# Reading a Nanobody Interface with an ACT Domain

An arginine on a helix marks this site, where it meets three residues of the starting nanobody's CDR1 loop. The target is an ACT domain-containing protein from Clostridia, possibly just one domain of it.

Target sequence: MDINLYANLNQGIDSFLRVATTLRRKEITIKSISMITDNYKNTGMRLTIDEEETSVQEVINYMNKLYDVRDIEAQ

Starting nanobody: QLQLVESGGGLVQAGGSMRLSCAASGSSSNDIMGWHRQAPGKQRELVAAIVSGSSWYDDSVKGRFTISRDNTKNTVYLQMNSLKVEDTAVYYCARIEQAQGGLKYYWGQGTQVTVSS

This is the structural model for those sequences.
């Protein structure tokens, strides 16, 4: 089952790459990942993982350790 | 061991197209890869990245450049269309990793792209 995680990024592409490379180093399979820009030019991201393969809470914990990633929500 | 070898550069007229290739031996389909460029007297800048089949582009190349990966050949491509003189630079393939809380880059040797008017 696929779960989407959303987050706000403080440092644009650098924050995005920091999330992606952190999850790659932890060998988490990313089904999809993309940057999102809202109408106010705020930068966020969406990440899709398979919860049967990967602990959603573990991923949230890794992302929470990053200083430039905020407001992580699973949907 | 990781080796990155760029090819496909050369001279092209403005408005033309060119495809760069990066042979990435020792890499996997899960690696985060990017294309950077460096014009004379300027800092190297990221122009495109590919992350798990998703792509990011700098605004200066969005709509004109396409990054792609062929996992069967361990090769990353940069298709460059509607080339401008301002795209003239040495283009570098990179693997992008996490190290010590930051980003670490492993670079190829680069390939020159020259766009003439």
């Amino acid at each position: 089952m696929d779960i989407n995680l959303y987050a706000n990024l403080n440092q644009g592409i650098d924050s995005f790459l920091r999330v992606a490379t952190t999850l790659r180093r932890k060998e988490i399979t990313i089904k999809s990942i993309s940057m999102i820009t809202d109408n106010y030019k705020n930068t966020g991201m969406r990440l899709t993982i398979d919860e049967e393969e990967t602990s959603v809470q573990e991923v949230i914990n890794y992302m929470n350790k990053l200083y430039d990633v905020r407001d992580i929500e699973a949907q | 061991q990781l080796q990155l070898v760029e090819s496909g550069g050369g001279l092209v007229q403005a408005g033309g197209s060119m495809r760069l290739s990066c042979a990435a031996s020792g890499s996997s389909s899960n690696d985060i890869m990017g294309w950077h460029r460096q014009a004379p007297g300027k800092q190297r800048e990221l122009v495109a990245a590919i992350v798990s089949g998703s792509s990011w582009y700098d605004d200066s190349v969005k709509g004109r450049f396409t990054i792609s990966r062929d996992n069967t050949k361990n090769t990353v491509y940069l298709q460059m269309n509607s080339l401008k003189v301002e795209d003239t630079a040495v283009y570098y393939c990179a693997r992008i990793e996490q190290a010590q809380g930051g980003l670490k880059y492993y670079w190829g040797q680069g390939t020159q792209v020259t766009v003439s008017s």

That arginine is target R24. Binder CDR3 lies along the same helix, near target L17, T21 and T22, while CDR2 reaches target I33 and M35 on a strand. Numbering is sequential along each chain, with no antibody scheme applied.

All structures and binding effects here are computational predictions, not experimental measurements. Each mutant carries one binder edit and is compared with the baseline, the best design so far.

## 1. Q98Y

Q: Does the Q98Y mutant outperform the baseline in predicted binding?

A: No, it underperforms by a wide margin. Binder Q98 in CDR3 rests against target T21, T22 and R25, and its backbone hydrogen-bonds to R25. Tyrosine yields no reliable pose, so a poor fit for the rigid ring is only an inference.

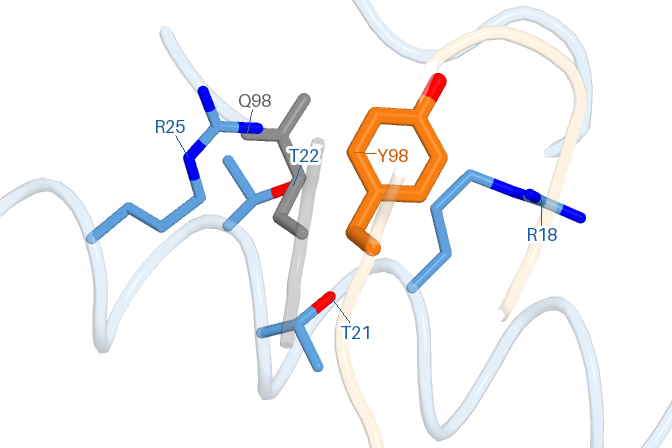
Q98Y near target R18, T21, T22 and R25, with the old side chain gray, the new one orange and target residues blue. Only one of the repeated predictions is pictured each time, with dashes for its possible hydrogen bonds; the description keeps to bonds found in a majority of the models.

## 2. Q98F

Q: Is predicted binding impaired by Q98F?

A: Yes, severely. Phenylalanine also leaves the binder's placement uncertain. It lacks tyrosine's hydroxyl, which suggests that the trouble is the ring itself or the loss of glutamine's flexible, polar side chain.

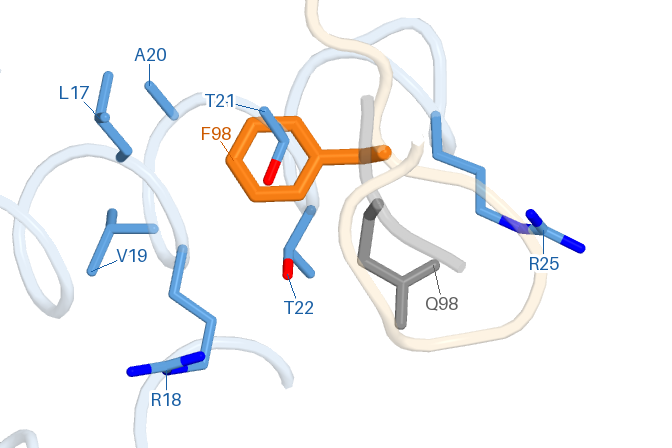
Q98F laid onto the baseline pose, beside target R18, T21, T22 and R25.

## 3. W56D

Q: The W56D mutant and the baseline are predicted to bind about equally. True or false?

A: False; the mutant is expected to bind far worse. Binder W56 in CDR2 covers target I13 and M35, whereas aspartate gives no dependable pose. A small, charged group is probably a poor cover for this hydrophobic patch.

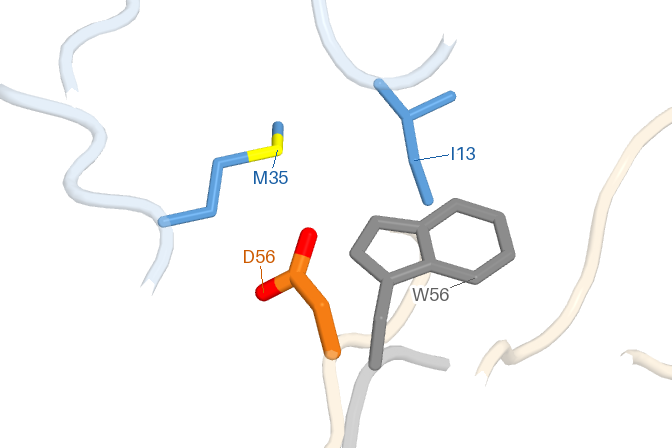
W56D with target I13 and M35.

## 4. S52E

Q: Does S52E beat the baseline in modelled binding?

A: No, they perform alike, and the edit is not kept. Serine and glutamate at this CDR2 position both lie against target I30. Binder I96 loses its contact with target L17, at no evident net cost.

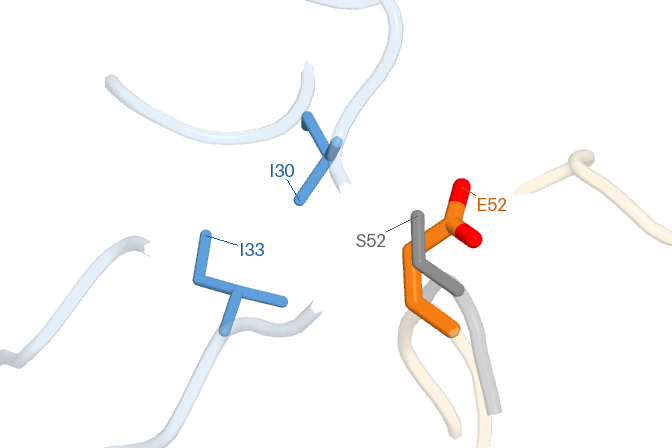
S52E with target I30 and I33.

## 5. G102W

Q: Does G102W impair computed binding?

A: Yes, greatly. Binder G102 in CDR3 only grazes target R18, and the tryptophan mutant cannot be placed with confidence. Such a large side chain may crowd the helix or distort the loop.

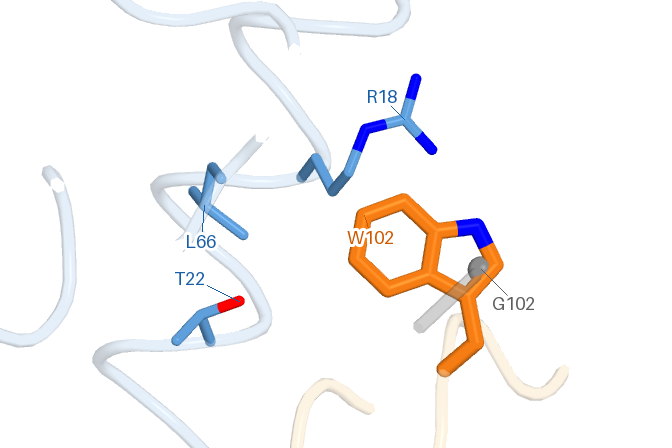
G102W laid onto the baseline pose, near target R18, T22 and L66.

## 6. I32V

Q: I32V leaves predicted binding about the same. True or false?

A: False; the mutant is predicted to bind better and becomes the baseline. Binder I32 in CDR1 touches target A20, T21 and R24, while valine, one carbon smaller, keeps only A20 and T21. Binder I96 gains contact with target T21, and binder Q98 stops packing against target R25. The smaller hydrophobic group may let the loops settle more comfortably on the helix.

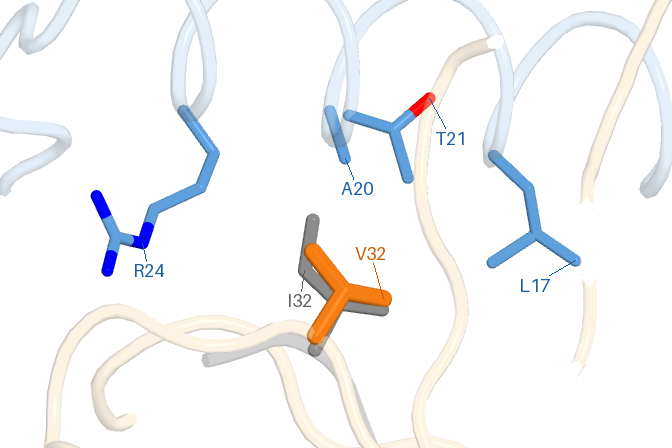
I32V with target L17, A20, T21 and R24.

## 7. S54A

Q: Is the S54A mutant expected to bind better than the new baseline?

A: No, it falls far short. Binder S54 in CDR2 hydrogen-bonds to the backbone of target I33. Alanine still touches I33 but has no hydroxyl to make that bond. This loss is the likely cause, and a new hydrogen bond from binder Q98 to target T22 does not make up for it.

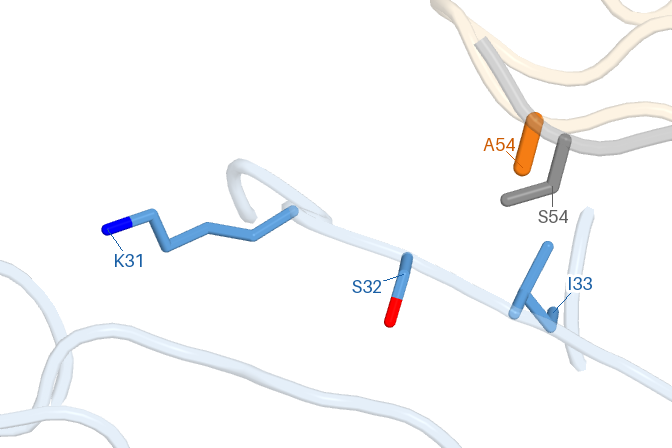
S54A with target K31, S32 and I33.

## 8. I96H

Q: Is modelled binding impaired by I96H?

A: Yes, badly. Binder I96 in CDR3 sits against target L17 and T21, and histidine produces no trustworthy pose. A flat, polar ring probably suits the leucine less than a branched aliphatic chain does.

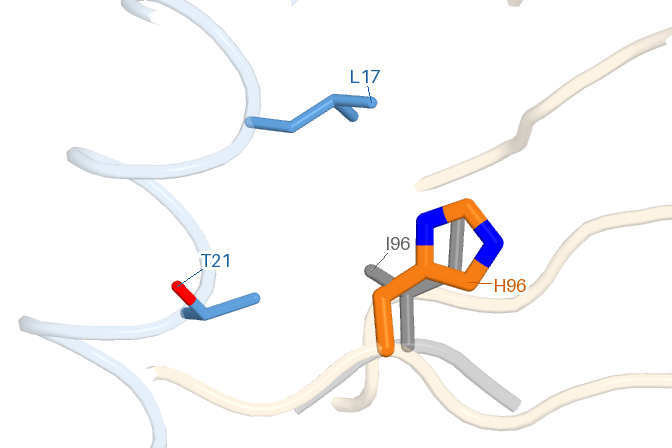
I96H with target L17 and T21.

## 9. Q98F

Q: With binder V32 in place, the Q98F mutant matches the baseline in predicted binding. True or false?

A: False; it ranks far worse. Binder Q98 now rests on target T21 and T22, and phenylalanine again leaves the pose unresolved. The CDR1 edit has not made a ring acceptable here.

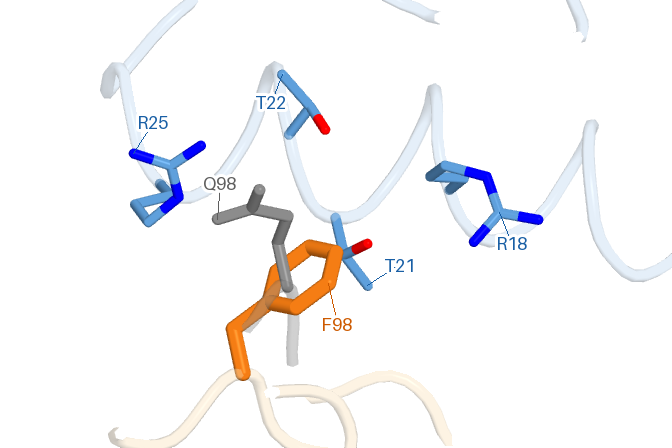
Q98F with target R18, T21, T22 and R25.

## 10. E97Y

Q: Does E97Y outperform the baseline in computed binding?

A: Yes, and it is carried forward with I32V. Both glutamate and tyrosine merely brush target T21, so direct contact does not explain the gain. Nearby, binder Q98 trades packing for a hydrogen bond at target T22, binder L103 reaches target D14, and binder I96 leaves target T21. The edit may act by adjusting the shape of CDR3.

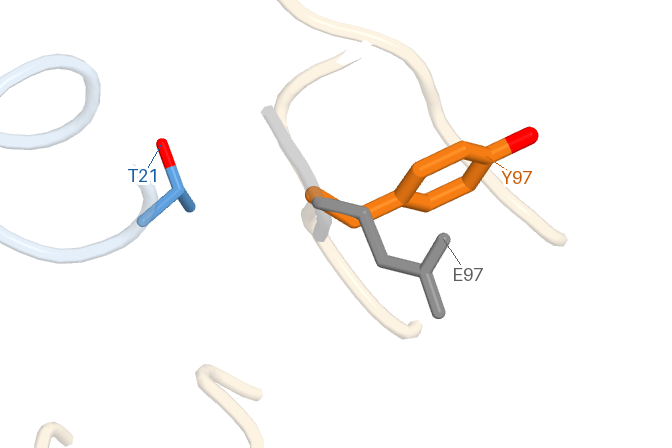
E97Y with target T21.

## 11. I96Y

Q: Does predicted binding suffer with I96Y?

A: Yes, heavily. Isoleucine touches target L17, and tyrosine adds T21, but the effects spread. Binder D31 loses its salt bridge to target R24, binder N30 swaps its backbone hydrogen bond to R24 for another, and binder S54 loses packing against target I33. Binder V32 and V51 gain contact with target R24 and I30, respectively. The bulky ring seems to shift the interface into a poorer fit.

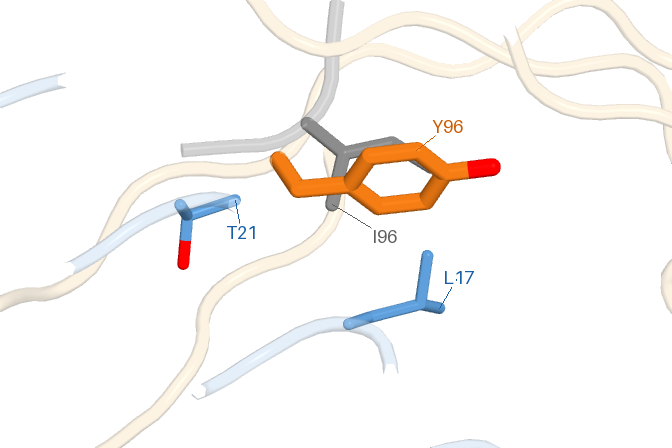
I96Y with target L17 and T21.

## 12. L103Q

Q: The L103Q mutant is expected to bind about as well as the baseline. True or false?

A: False; it fares far worse. Binder L103 in CDR3 lies against target D14 and L17, and no convincing pose emerges with glutamine. A polar amide is plausibly a poor replacement in a leucine-to-leucine contact.

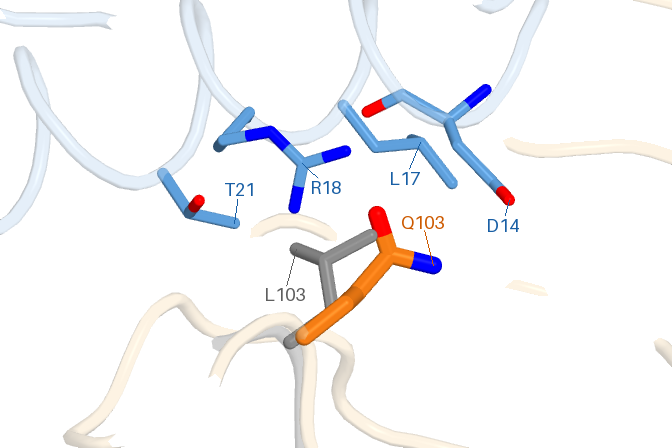
L103Q laid onto the baseline pose, near target D14, L17, R18 and T21.

## 13. G102S

Q: Does G102S surpass the baseline in predicted binding?

A: Yes, and this mutant becomes the baseline. Glycine has no stable target contact at this stage, and serine only skims target R18. However, the backbone of binder G101 gains a hydrogen bond to R18, while binder Q98 loses packing against target T21. Serine may steady the flexible loop without tryptophan's bulk.

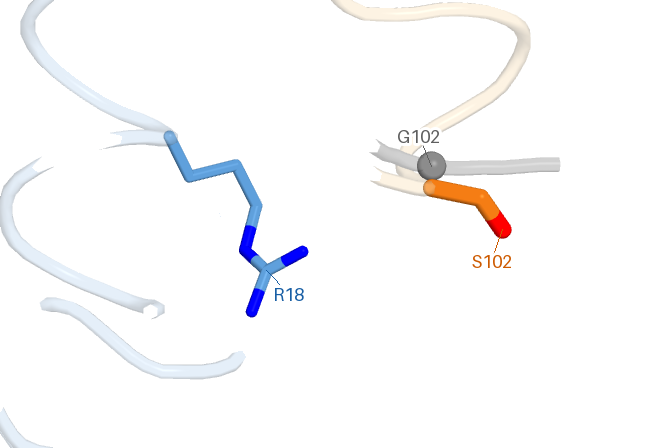
G102S with target R18.

## 14. S52R

Q: Is computed binding impaired by S52R?

A: Yes, it is impaired. Serine makes only glancing contact with target I30, whereas arginine presses against it and hydrogen-bonds to its backbone. These contacts do not explain the decline. Since glutamate is tolerated on an earlier baseline, positive charge near an arginine-rich site is one possible cause.

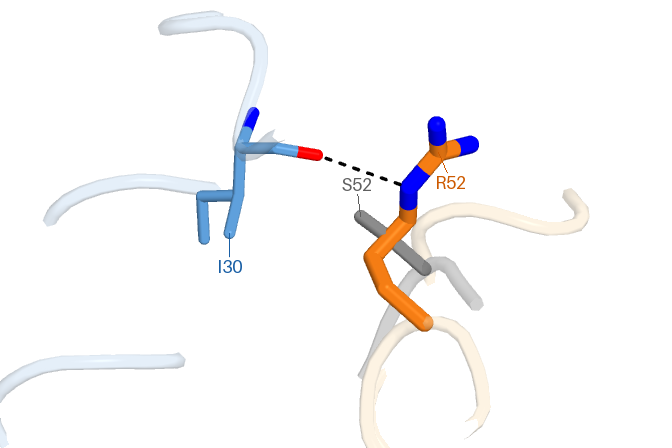
S52R with target I30.

## 15. Q98I

Q: Q98I makes little difference to modelled binding. True or false?

A: False; the mutant ranks far worse. Binder Q98 now hydrogen-bonds to target T21, T22 and the backbone of R18. Isoleucine's side chain cannot make these bonds, and no reliable pose results. Together with the aromatic mutants, this points to a need for the amide.

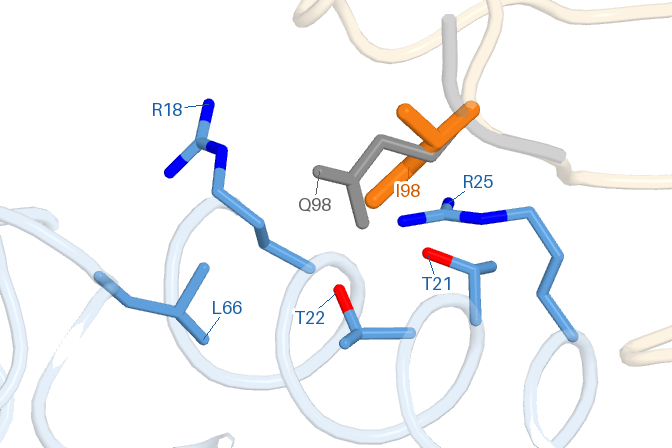
Q98I with target R18, T21, T22, R25 and L66.

## 16. Y97D

Q: Is Y97D predicted to outperform the baseline at binding?

A: No, it underperforms, so tyrosine stays. Tyrosine scarcely meets target T21, while aspartate forms a salt bridge with target R25, so the contacts alone do not account for the result. Both acidic residues rank below tyrosine here, perhaps because the ring better supports the loop.

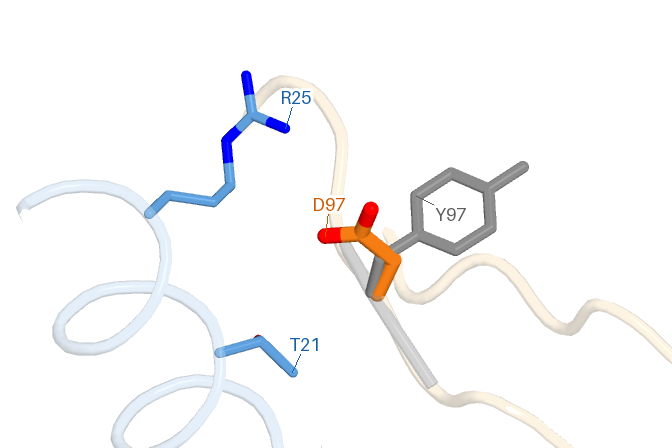
Y97D with target T21 and R25.

## What this target wants

The best design is I32V/E97Y/G102S, which has a confidently modelled interface and is predicted to bind far better than the start.

Final sequence: QLQLVESGGGLVQAGGSMRLSCAASGSSSNDVMGWHRQAPGKQRELVAAIVSGSSWYDDSVKGRFTISRDNTKNTVYLQMNSLKVEDTAVYYCARIYQAQGSLKYYWGQGTQVTVSS

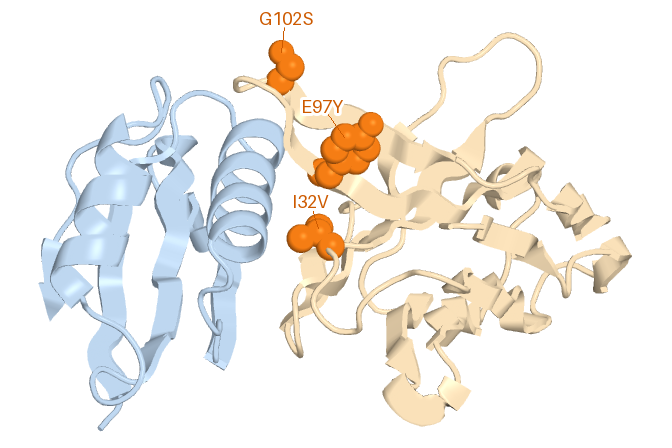
The whole final complex, with the target pale blue, the binder pale orange and the I32V/E97Y/G102S side chains as orange spheres.

The predictions favor hydrophobic cover from binder W56 over target I13 and M35, and from aliphatic binder I96 and L103 around target L17. They also favor well-placed polar groups: the binder S54 hydroxyl at the target I33 backbone, and the binder Q98 amide among target R18, T21 and T22. Binder N30 and D31 hold target R24, although no mutant tests them directly.

Around this core, the preferred binder residues are a compact valine at 32, tyrosine at 97 and a small serine at 102. The predictions argue against rings at 96, aromatic or nonpolar replacements at 98, tryptophan at 102, arginine at 52, acids at 56 or 97, glutamine at 103 and loss of the hydroxyl at 54. An added hydrogen bond or salt bridge does not by itself ensure better predicted binding.